# Reading the Interface of a Helical Binder on a DUF642 Domain Protein

A phenylalanine sits in a surface loop of this target, with a serine and then a leucine just after it. Two helices of a small binder lie against that loop. The target is a DUF642 domain-containing protein from Verrucomicrobiae, and the binder is an 88-residue minibinder.

Every structure and every outcome below is computed; none has been measured in a laboratory.

Target sequence: MKLLSLILSLGAVGLASSARAANIIDSIYGVGAGSFELPGHGAAQYETLASGDTDISGWIVDPTTIDWVKDSVWNASDGSYSIDLNGSPSGIGGIHTVIPTTAGTTYRVTFDIAAFNAPGSATDPKTMDVNAGGTSTSFSLAASHSYSVPFSLPLVVTWHSHFVEFTATGSSATIGFLSTVPGDGSAMLLDNVSVEAVPETSGALLAALGLLVPLMVRRRSV

Starting binder sequence: DDDDDDDVDEDDLIEMLEQAIEDMEIIFFLFGGNEEAFDEVLEWLLENFDDIMDDDDLSNSEKKDALEDLLYDAELKLIEEWEKIFNQ

A model of the two together, with the target as the first chain:
């Protein structure tokens, strides 16, 4: 009787733990900030941004340059804008944001990448580093598109979703993306960045259920 | 061919050239092209376009075919410029 009451109480905790926070980047910097939509650049099809630039709401451009590119140039994975981390003319660039965190909480950073190149680019696969809360993880992606002759915009690129997780050690964390492929006509593209807290209460529920199940099994077997 | 009302005029040829230059410029610079290389190809392209448009022996349909070939050659020249930039 009392064990069934405990299961119902833990069931209510488990339901609460299934709720996920919205994208923290968007919560802090505005809806669309994680997908590089804010404020946009009007009629221009792309803009080259130098190190230290803050034109993209919530983001700071890292050395050397990036391109902020409309979907009139190539398809975005979300919204109308995406990032080329290999900015013009031969940039090897990055971008980062800073989010509030709670020490000890685990976060998931989800992002989309695509890779392509001009003719004469020899470097494949394209590579990128993701820094999440001080931990760096490398990603690689073979180019899925090359331009064609005759040139025709928009280009079509294939997006792939990835994630990393980190456990925060303080009240803020840096989330950064850096191209590690040469400026040889290679392009590592980025879009659709999301950061969400990963709930920990499911482990407590599973541990409680694990205790209850063995008690029930022992009574049956003997 | 199946409808003479679809004949090309000179404004159609100019629009075709302008759109092609816009696309070439965006693609070339996004993939690490430089201004000196682009301007060299553009000057060559515009001179050859003027030669096509000034040729009184060509119909506008024949000028369109020549322009298509010219644009293809201009794009190949841009590719050669990329190869010089990246493979040296």
């Amino acid at each position: 009787m009392k064990l069934l009451s405990l299961i119902l109480s833990l069931g209510a905790v488990g339901l609460a733990s299934s709720a996920r926070a919205a994208n923290i980047i968007d919560s802090i910097y505005g809806v669309g900030a994680g997908s590089f939509e804010l404020p946009g650049h009007g009629a221009a099809q792309y803009e080259t941004l130098a190190s230290g630039d803050t034109d993209i709401s919530g983001w700071i451009v890292d050395p050397t340059t990036i391109d902020w590119v409309k979907d009139s140039v190539w398809n975005a994975s979300d919204g109308s804008y995406s990032i080329d981390l290999n900015g013009s003319p031969s940039g090897i660039g990055g971008i980062h944001t800073v989010i509030p965190t709670t020490a000890g909480t685990t976060y998931r950073v989800t992002f989309d990448i695509a890779a392509f190149n001009a003719p004469g680019s020899a470097t494949d696969p394209k590579t990128m580093d993701v820094n999440a809360g001080g931990t760096s993880t490398s990603f690689s992606l073979a180019a899925s598109h090359s331009y064609s002759v005759p040139f025709s915009l928009p280009l079509v690129v294939t997006w792939h979703s990835h994630f990393v997780e980190f456990t925060a050690t303080g009240s803020s964390a840096t989330i950064g993306f850096l191209s590690t492929v040469p400026g040889d006509g290679s392009a590592m593209l980025l879009d659709n960045v999301s950061v969400e807290a990963v709930p920990e209460t499911s482990g407590a529920l599973l541990a409680a259920l694990g205790l209850l199940v063995p008690l029930m099994v022992r009574r049956r077997s003997v | 061919d199946d409808d003479d009302d679809d004949d090309v005029d000179e404004d159609d040829l100019i629009e075709m050239l302008e759109q092609a230059i816009e696309d070439m410029e965006i693609i070339f610079f996004l993939f690490g092209g430089n201004e000196e290389a682009f301007d060299e190809v553009l000057e060559w392209l515009l001179e050859n376009f003027d030669d096509i448009m000034d040729d009184d022996d060509l119909s506008n349909s024949e000028k369109k075919d020549a322009l298509e070939d010219l644009l293809y050659d201009a794009e190949l020249k841009l590719i050669e410029e990329w190869e010089k930039i990246f493979n040296q």

The phenylalanine is F151 of the target. Around it lie the target's Y147, L153 and L155, with P119 on a neighboring loop and Y46 and W74 further along. The binder meets them with helix 2 (including I27, L30 and F31) and helix 4 (including E75, I79 and W82). Each design below changes the parent, meaning the best design so far. Try to guess each result before reading on.

## The F151 loop between two helices

What happens when the starting binder takes E22H + I26V on helix 2 and E75D on helix 4?

Prediction: This design is expected to enhance affinity, and it becomes the parent. E22 only grazes the target's Q45, while H22 hydrogen-bonds to it. V26 gives up Q45 but keeps Y46, V73 and L153. D75 retains its side-chain hydrogen bond to the backbone of F151. Exchanging a negative charge for a histidine that can pair with Q45 may help, though the three mutations are not separated.

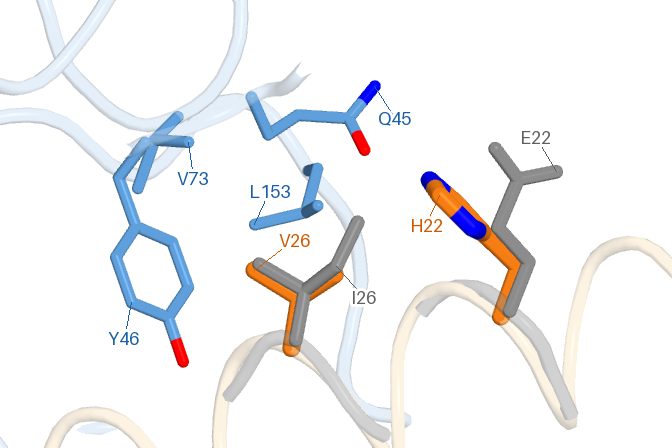
Close-up of E22H and I26V with target residues Q45, Y46, V73 and L153; old side chains are gray, new ones orange and the target blue. These views use one predicted model apiece and draw its polar contacts as dashes; only those that persist from model to model count as bonds in the text.

What if helix 4 takes Y72F + L78M + W82Y?

Prediction: It scores below the parent, which stays. F72 still lies on V149 of the target and adds P150, and M78 keeps F151. Y82 holds only P119, where W82 also reaches A118 and F151. The smaller ring covers less of the target, but the contacts do not show which mutation is responsible.

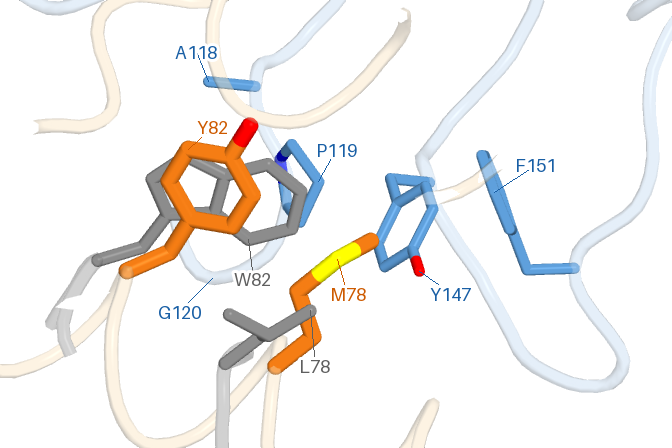
Close-up of L78M and W82Y near target residues A118, P119, G120, Y147 and F151.

What if I27Q on helix 2 is joined by W82M on helix 4?

Prediction: Computed binding goes down by a large margin, so the parent is kept. Q27 touches the same target residues as I27: F151, L153 and L155. M82 loses A118 but gains Y147, while the binder's D23 loses its hydrogen bond to the backbone of L153. A likely cost is the polar amide of Q27 sitting among nonpolar side chains.

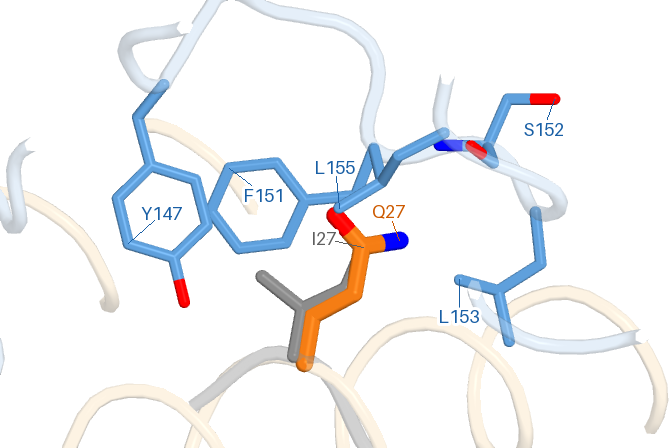
Close-up of I27Q with target residues Y147, F151, S152, L153 and L155.

What does I79V + F86R do on helix 4?

Prediction: This is expected to be a weaker binder than the parent, which remains in place. V79 keeps both P119 and F151. R86 trades G185 for S121, hydrogen-bonds to the backbone of S121 and stays beside D184. An arginine near an aspartate looks favorable on charge, so these contacts do not explain the drop.

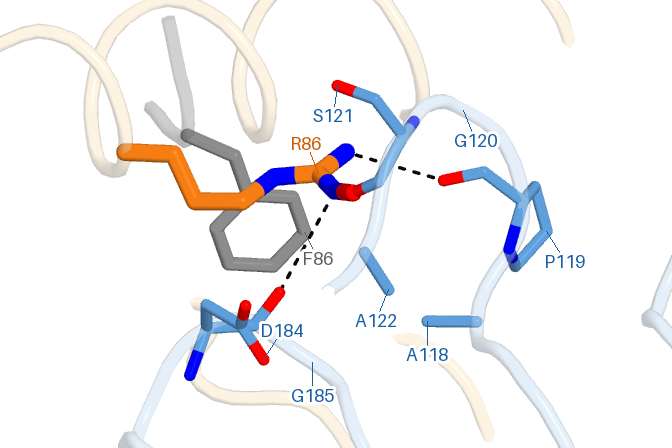
Close-up of F86R with target residues A118, P119, G120, S121, A122, D184 and G185.

## The edge around F116 and D184

Can two phenylalanines be replaced at once, with F31M on helix 2 and F86N on helix 4?

Prediction: The pair is predicted to stabilize the complex, and this design becomes the parent. F31 lies against F116, A118, L155, G185 and A187 of the target; M31 turns instead to P119, Y147 and F151. N86 makes only light contact near D184 and G185, where F86 rests more fully. Methionine's flexibility may help it settle among these side chains, but the separate effect of each mutation is unknown.

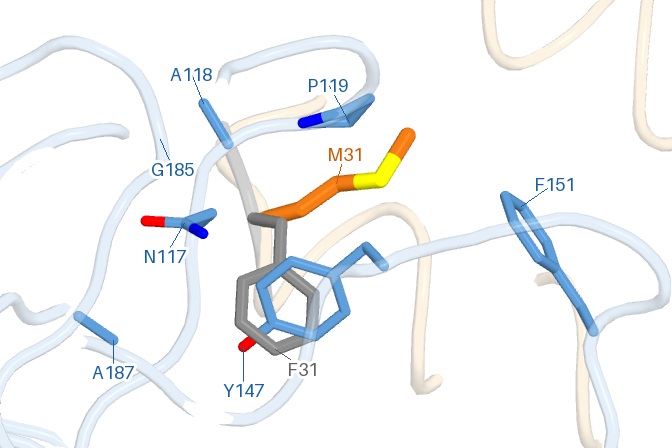
Close-up of F31M with target residues N117, A118, P119, Y147, F151, G185 and A187.

What do E81K + N87G change on helix 4?

Prediction: The design scores level with the parent, which is not replaced. Neither position has a steady target contact before or after. The charge reversal at 81 and the lost side chain at 87 both lie away from the modeled contacts, which fits the flat result.

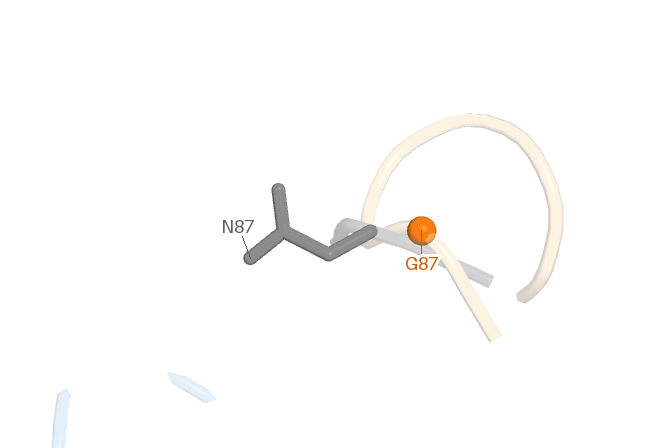
Close-up of N87G, with no target residue close enough to be drawn.

## Helix 2 along Q45, W74 and the F151 loop

How does the parent respond to H22M + D23Y on helix 2 and G33I in the loop after it?

Prediction: Expected affinity is reduced severely, and the parent stands. M22 still meets Q45. The side chain of D23 hydrogen-bonds to the backbone of L153, while that of Y23 bonds to the backbone of F151 and loses S152. I33, like G33, scarcely meets P89. The binder also sits differently on the target, perhaps because the much larger tyrosine does not fit as aspartate does.

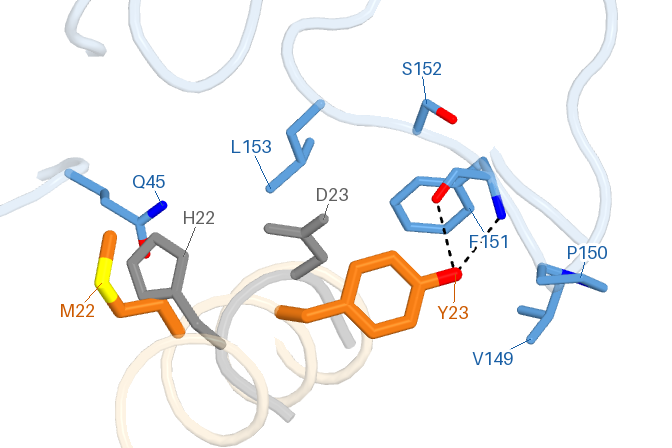
Close-up of H22M and D23Y with target residues Q45, V149, P150, F151, S152 and L153.

What if two nonpolar residues of helix 2 change together, as I27K + L30A?

Prediction: The complex is predicted to be strongly destabilized, so the mutations are dropped. In the parent, I27 touches Y147, F151, S152, L153 and L155, and L30 covers Y46 and W74. The model gives no reliable placement for the new design, so its contacts cannot be compared. A charged lysine in such nonpolar surroundings is a plausible problem.

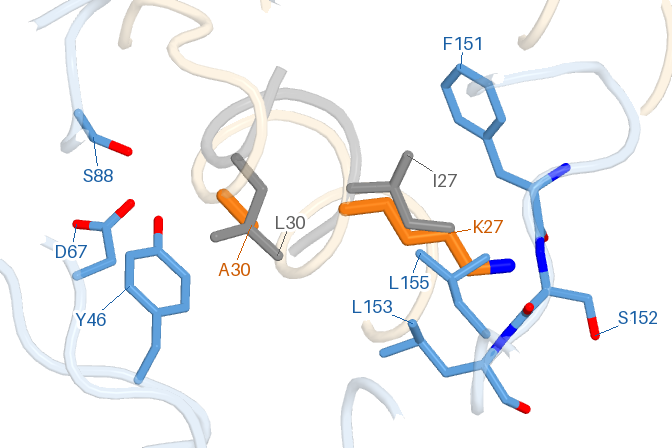
Close-up of I27K and L30A laid onto the earlier design's pose, with target residues Y46, D67, S88, F151, S152, L153 and L155.

Is a gentler change at the same spot tolerated, with L30V on helix 2 and D75Q on helix 4?

Prediction: It scores far below the parent, which is retained. V30 still meets Y46 and W74, and its backbone hydrogen-bonds to S88. Q75 keeps the side-chain bond to the backbone of F151. Nearby, M31 loses P119 and F151 but gains F116. Valine may fill the space less well than leucine, though the direct contacts hardly account for so large a fall.

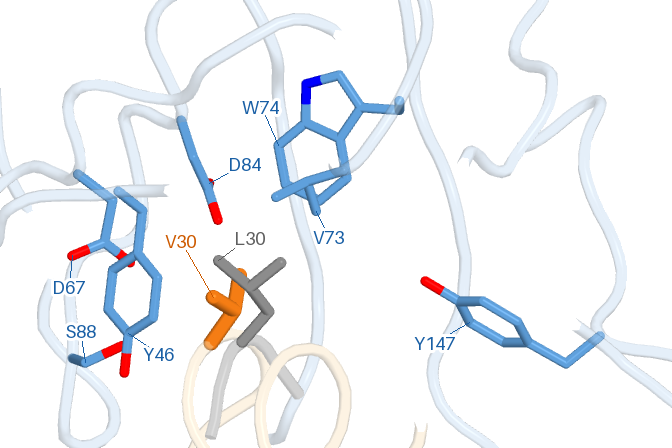
Close-up of L30V with target residues Y46, D67, V73, W74, D84, S88 and Y147.

Would an aromatic ring serve at 27, in I27Y + F29M?

Prediction: This is expected to be a much weaker binder, and the parent does not change. Y27 keeps Y147, F151, L153 and L155 but loses S152. M29 adds Y46 while its backbone keeps the hydrogen bond to S88. Elsewhere, M31 loses F151, I79 loses P119 and W82 loses A118. The larger tyrosine may crowd its neighbors.

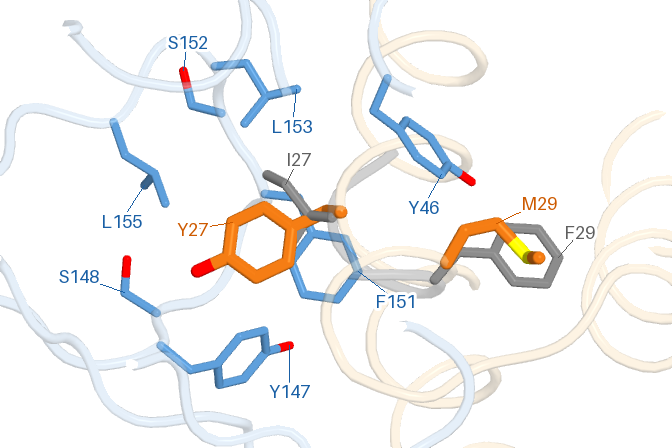
Close-up of I27Y and F29M with target residues Y46, Y147, S148, F151, S152, L153 and L155.

What follows from M31V on helix 2 with L76K on helix 4?

Prediction: Computed binding drops sharply, and neither mutation is carried forward. V31 holds P119 and Y147 but no longer F151. K76 only brushes V149, which L76 contacts more fully. Valine is shorter than methionine, which may explain the missing F151 contact, but the lysine could also contribute.

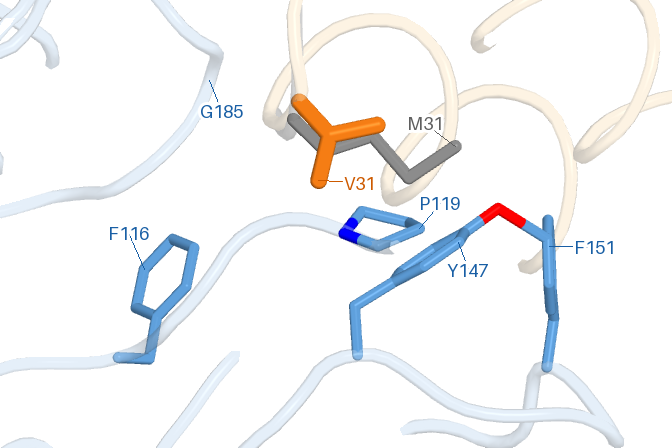
Close-up of M31V with target residues F116, P119, Y147, F151 and G185.

How does I27V fare alongside Y72R + L78K on helix 4?

Prediction: Affinity is expected to fall heavily, leaving the parent as it was. The parent's Y72 rests on V149 and its L78 on F151, while I27 spans the loop from Y147 to L155. No trustworthy pose emerges for this design, so the new contacts are unknown. Two added positive charges beside nonpolar target residues are a likely burden, but V27 cannot be judged apart from them.

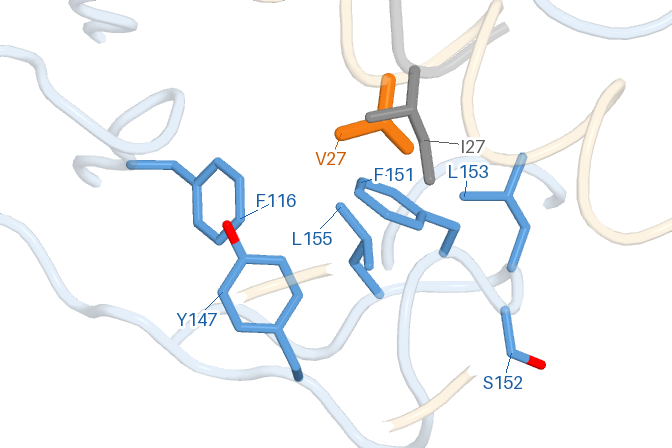
Close-up of I27V with target residues F116, Y147, F151, S152, L153 and L155.

## The P119 loop facing helix 4

What happens with D23N on helix 2 and W82M on helix 4?

Prediction: The design scores above the parent and takes its place. The side chain of N23 hydrogen-bonds to the backbone of F151, where D23 bonds to that of L153. M82 keeps P119 but gives up A118, D184 and G185. M31 gains F116 and A118, and I79 gains Y147, although I27 loses Y147 and S152. The slimmer methionine may leave its neighbors more room; the gain still belongs to the pair.

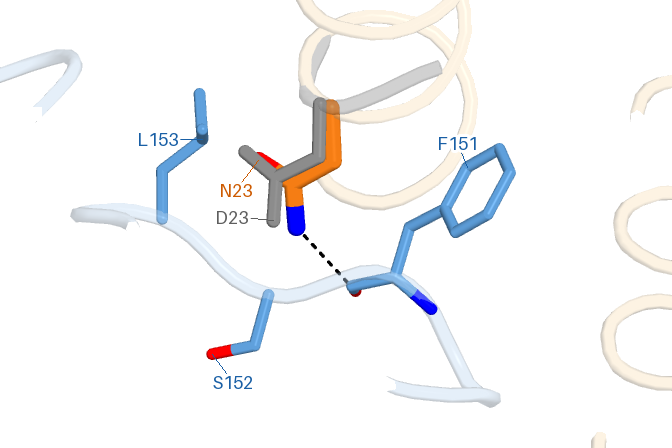
Close-up of D23N with target residues F151, S152 and L153.

What if tryptophan returns as M82W, together with E83F?

Prediction: The complex is predicted to be much less stable, so the parent remains. W82 regains A118 beside P119, and F83 touches P119 and G120 just as E83 does. Meanwhile M31 loses F116 and A118. The bulk of tryptophan may displace M31, though E83F also removes a charge and adds a ring.

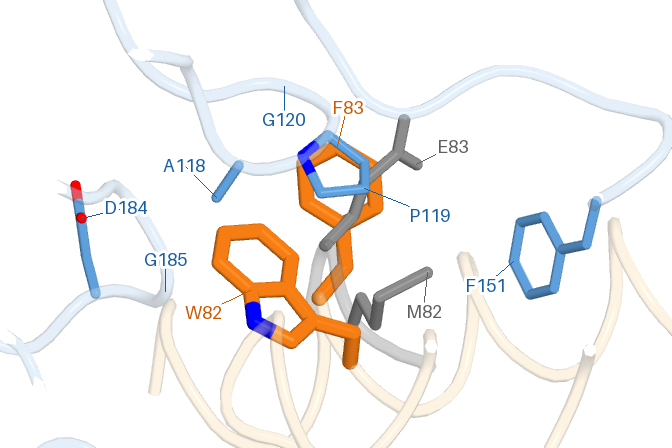
Close-up of M82W and E83F with target residues A118, P119, G120, F151, D184 and G185.

Do Q19T on helix 2 and K84I on helix 4 matter?

Prediction: Predicted affinity is essentially unchanged, and the parent is kept. Neither residue steadily contacts the target before or after mutation, so there is little at the interface for them to alter.

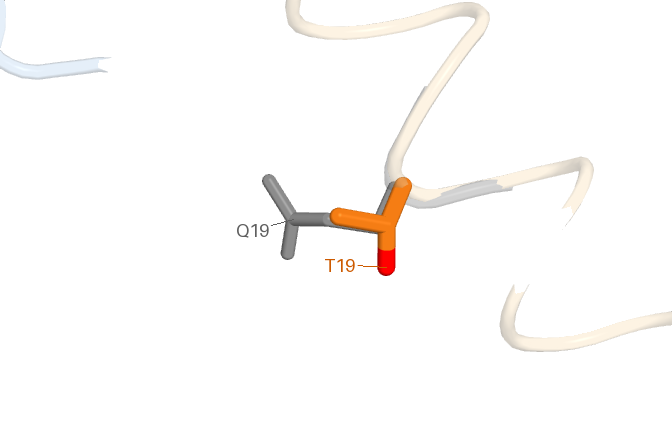
Close-up of Q19T, with no target residue close enough to be drawn.

Can helix 4 accept two large rings, as I79W + N87W?

Prediction: It is expected to bind far more weakly, and the parent survives. I79 touches P119, Y147 and F151; W79 keeps only P119. W87 loses the contact N87 makes with G120. L78 also loses F151, and M82 loses P119. Tryptophan at 79 is probably too large for the space isoleucine fills.

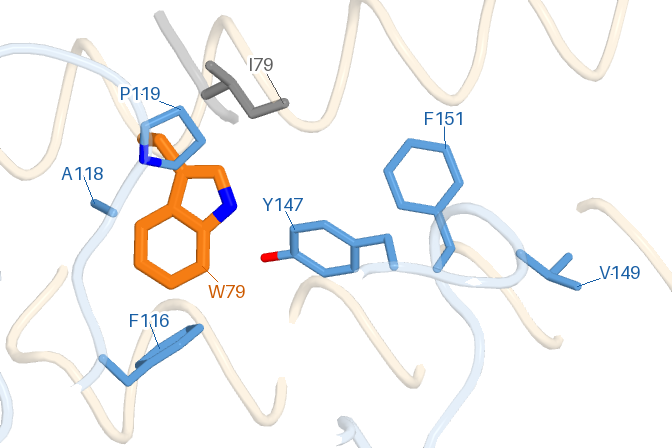
Close-up of I79W with target residues F116, A118, P119, Y147, V149 and F151.

## The whole interface

The overall best is therefore the design that introduced D23N + W82M, which also carries E22H, I26V, E75D, F31M and F86N. It is predicted to bind far better than the starting binder.

Final binder sequence: DDDDDDDVDEDDLIEMLEQAIHNMEVIFFLMGGNEEAFDEVLEWLLENFDDIMDDDDLSNSEKKDALEDLLYDADLKLIEEMEKINNQ

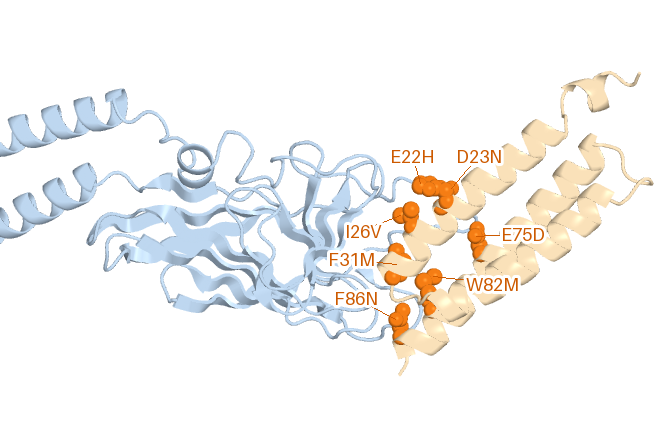
The whole final complex, with the target pale blue, the binder pale orange and the side chains that differ from the start shown as orange spheres.

## What this target wants from a binder

The predictions favor a nonpolar center on helix 2. Isoleucine at 27 suits F151, L153 and L155: every design replacing it scores far lower, though always with another mutation alongside. Leucine at 30 suits Y46 and W74, and both designs that shorten it fall sharply. At 31, methionine is favored over phenylalanine and valine, again only in combinations.

Around that center, the predictions favor small polar side chains that reach the F151 loop's backbone: asparagine at 23 and aspartate at 75. Histidine at 22 is a reasonable partner for Q45.

On helix 4, they favor isoleucine at 79 and methionine at 82 against P119, with asparagine at 86 near D184. The case for methionine at 82 is the more tentative, since it also appears in a design that fails alongside I27Q.

What to avoid, on these predictions, is charge or added polarity facing F151 and V149, and oversized rings at 27 and 79. Positions 19, 81 and 84 lie off the interface and offer little leverage.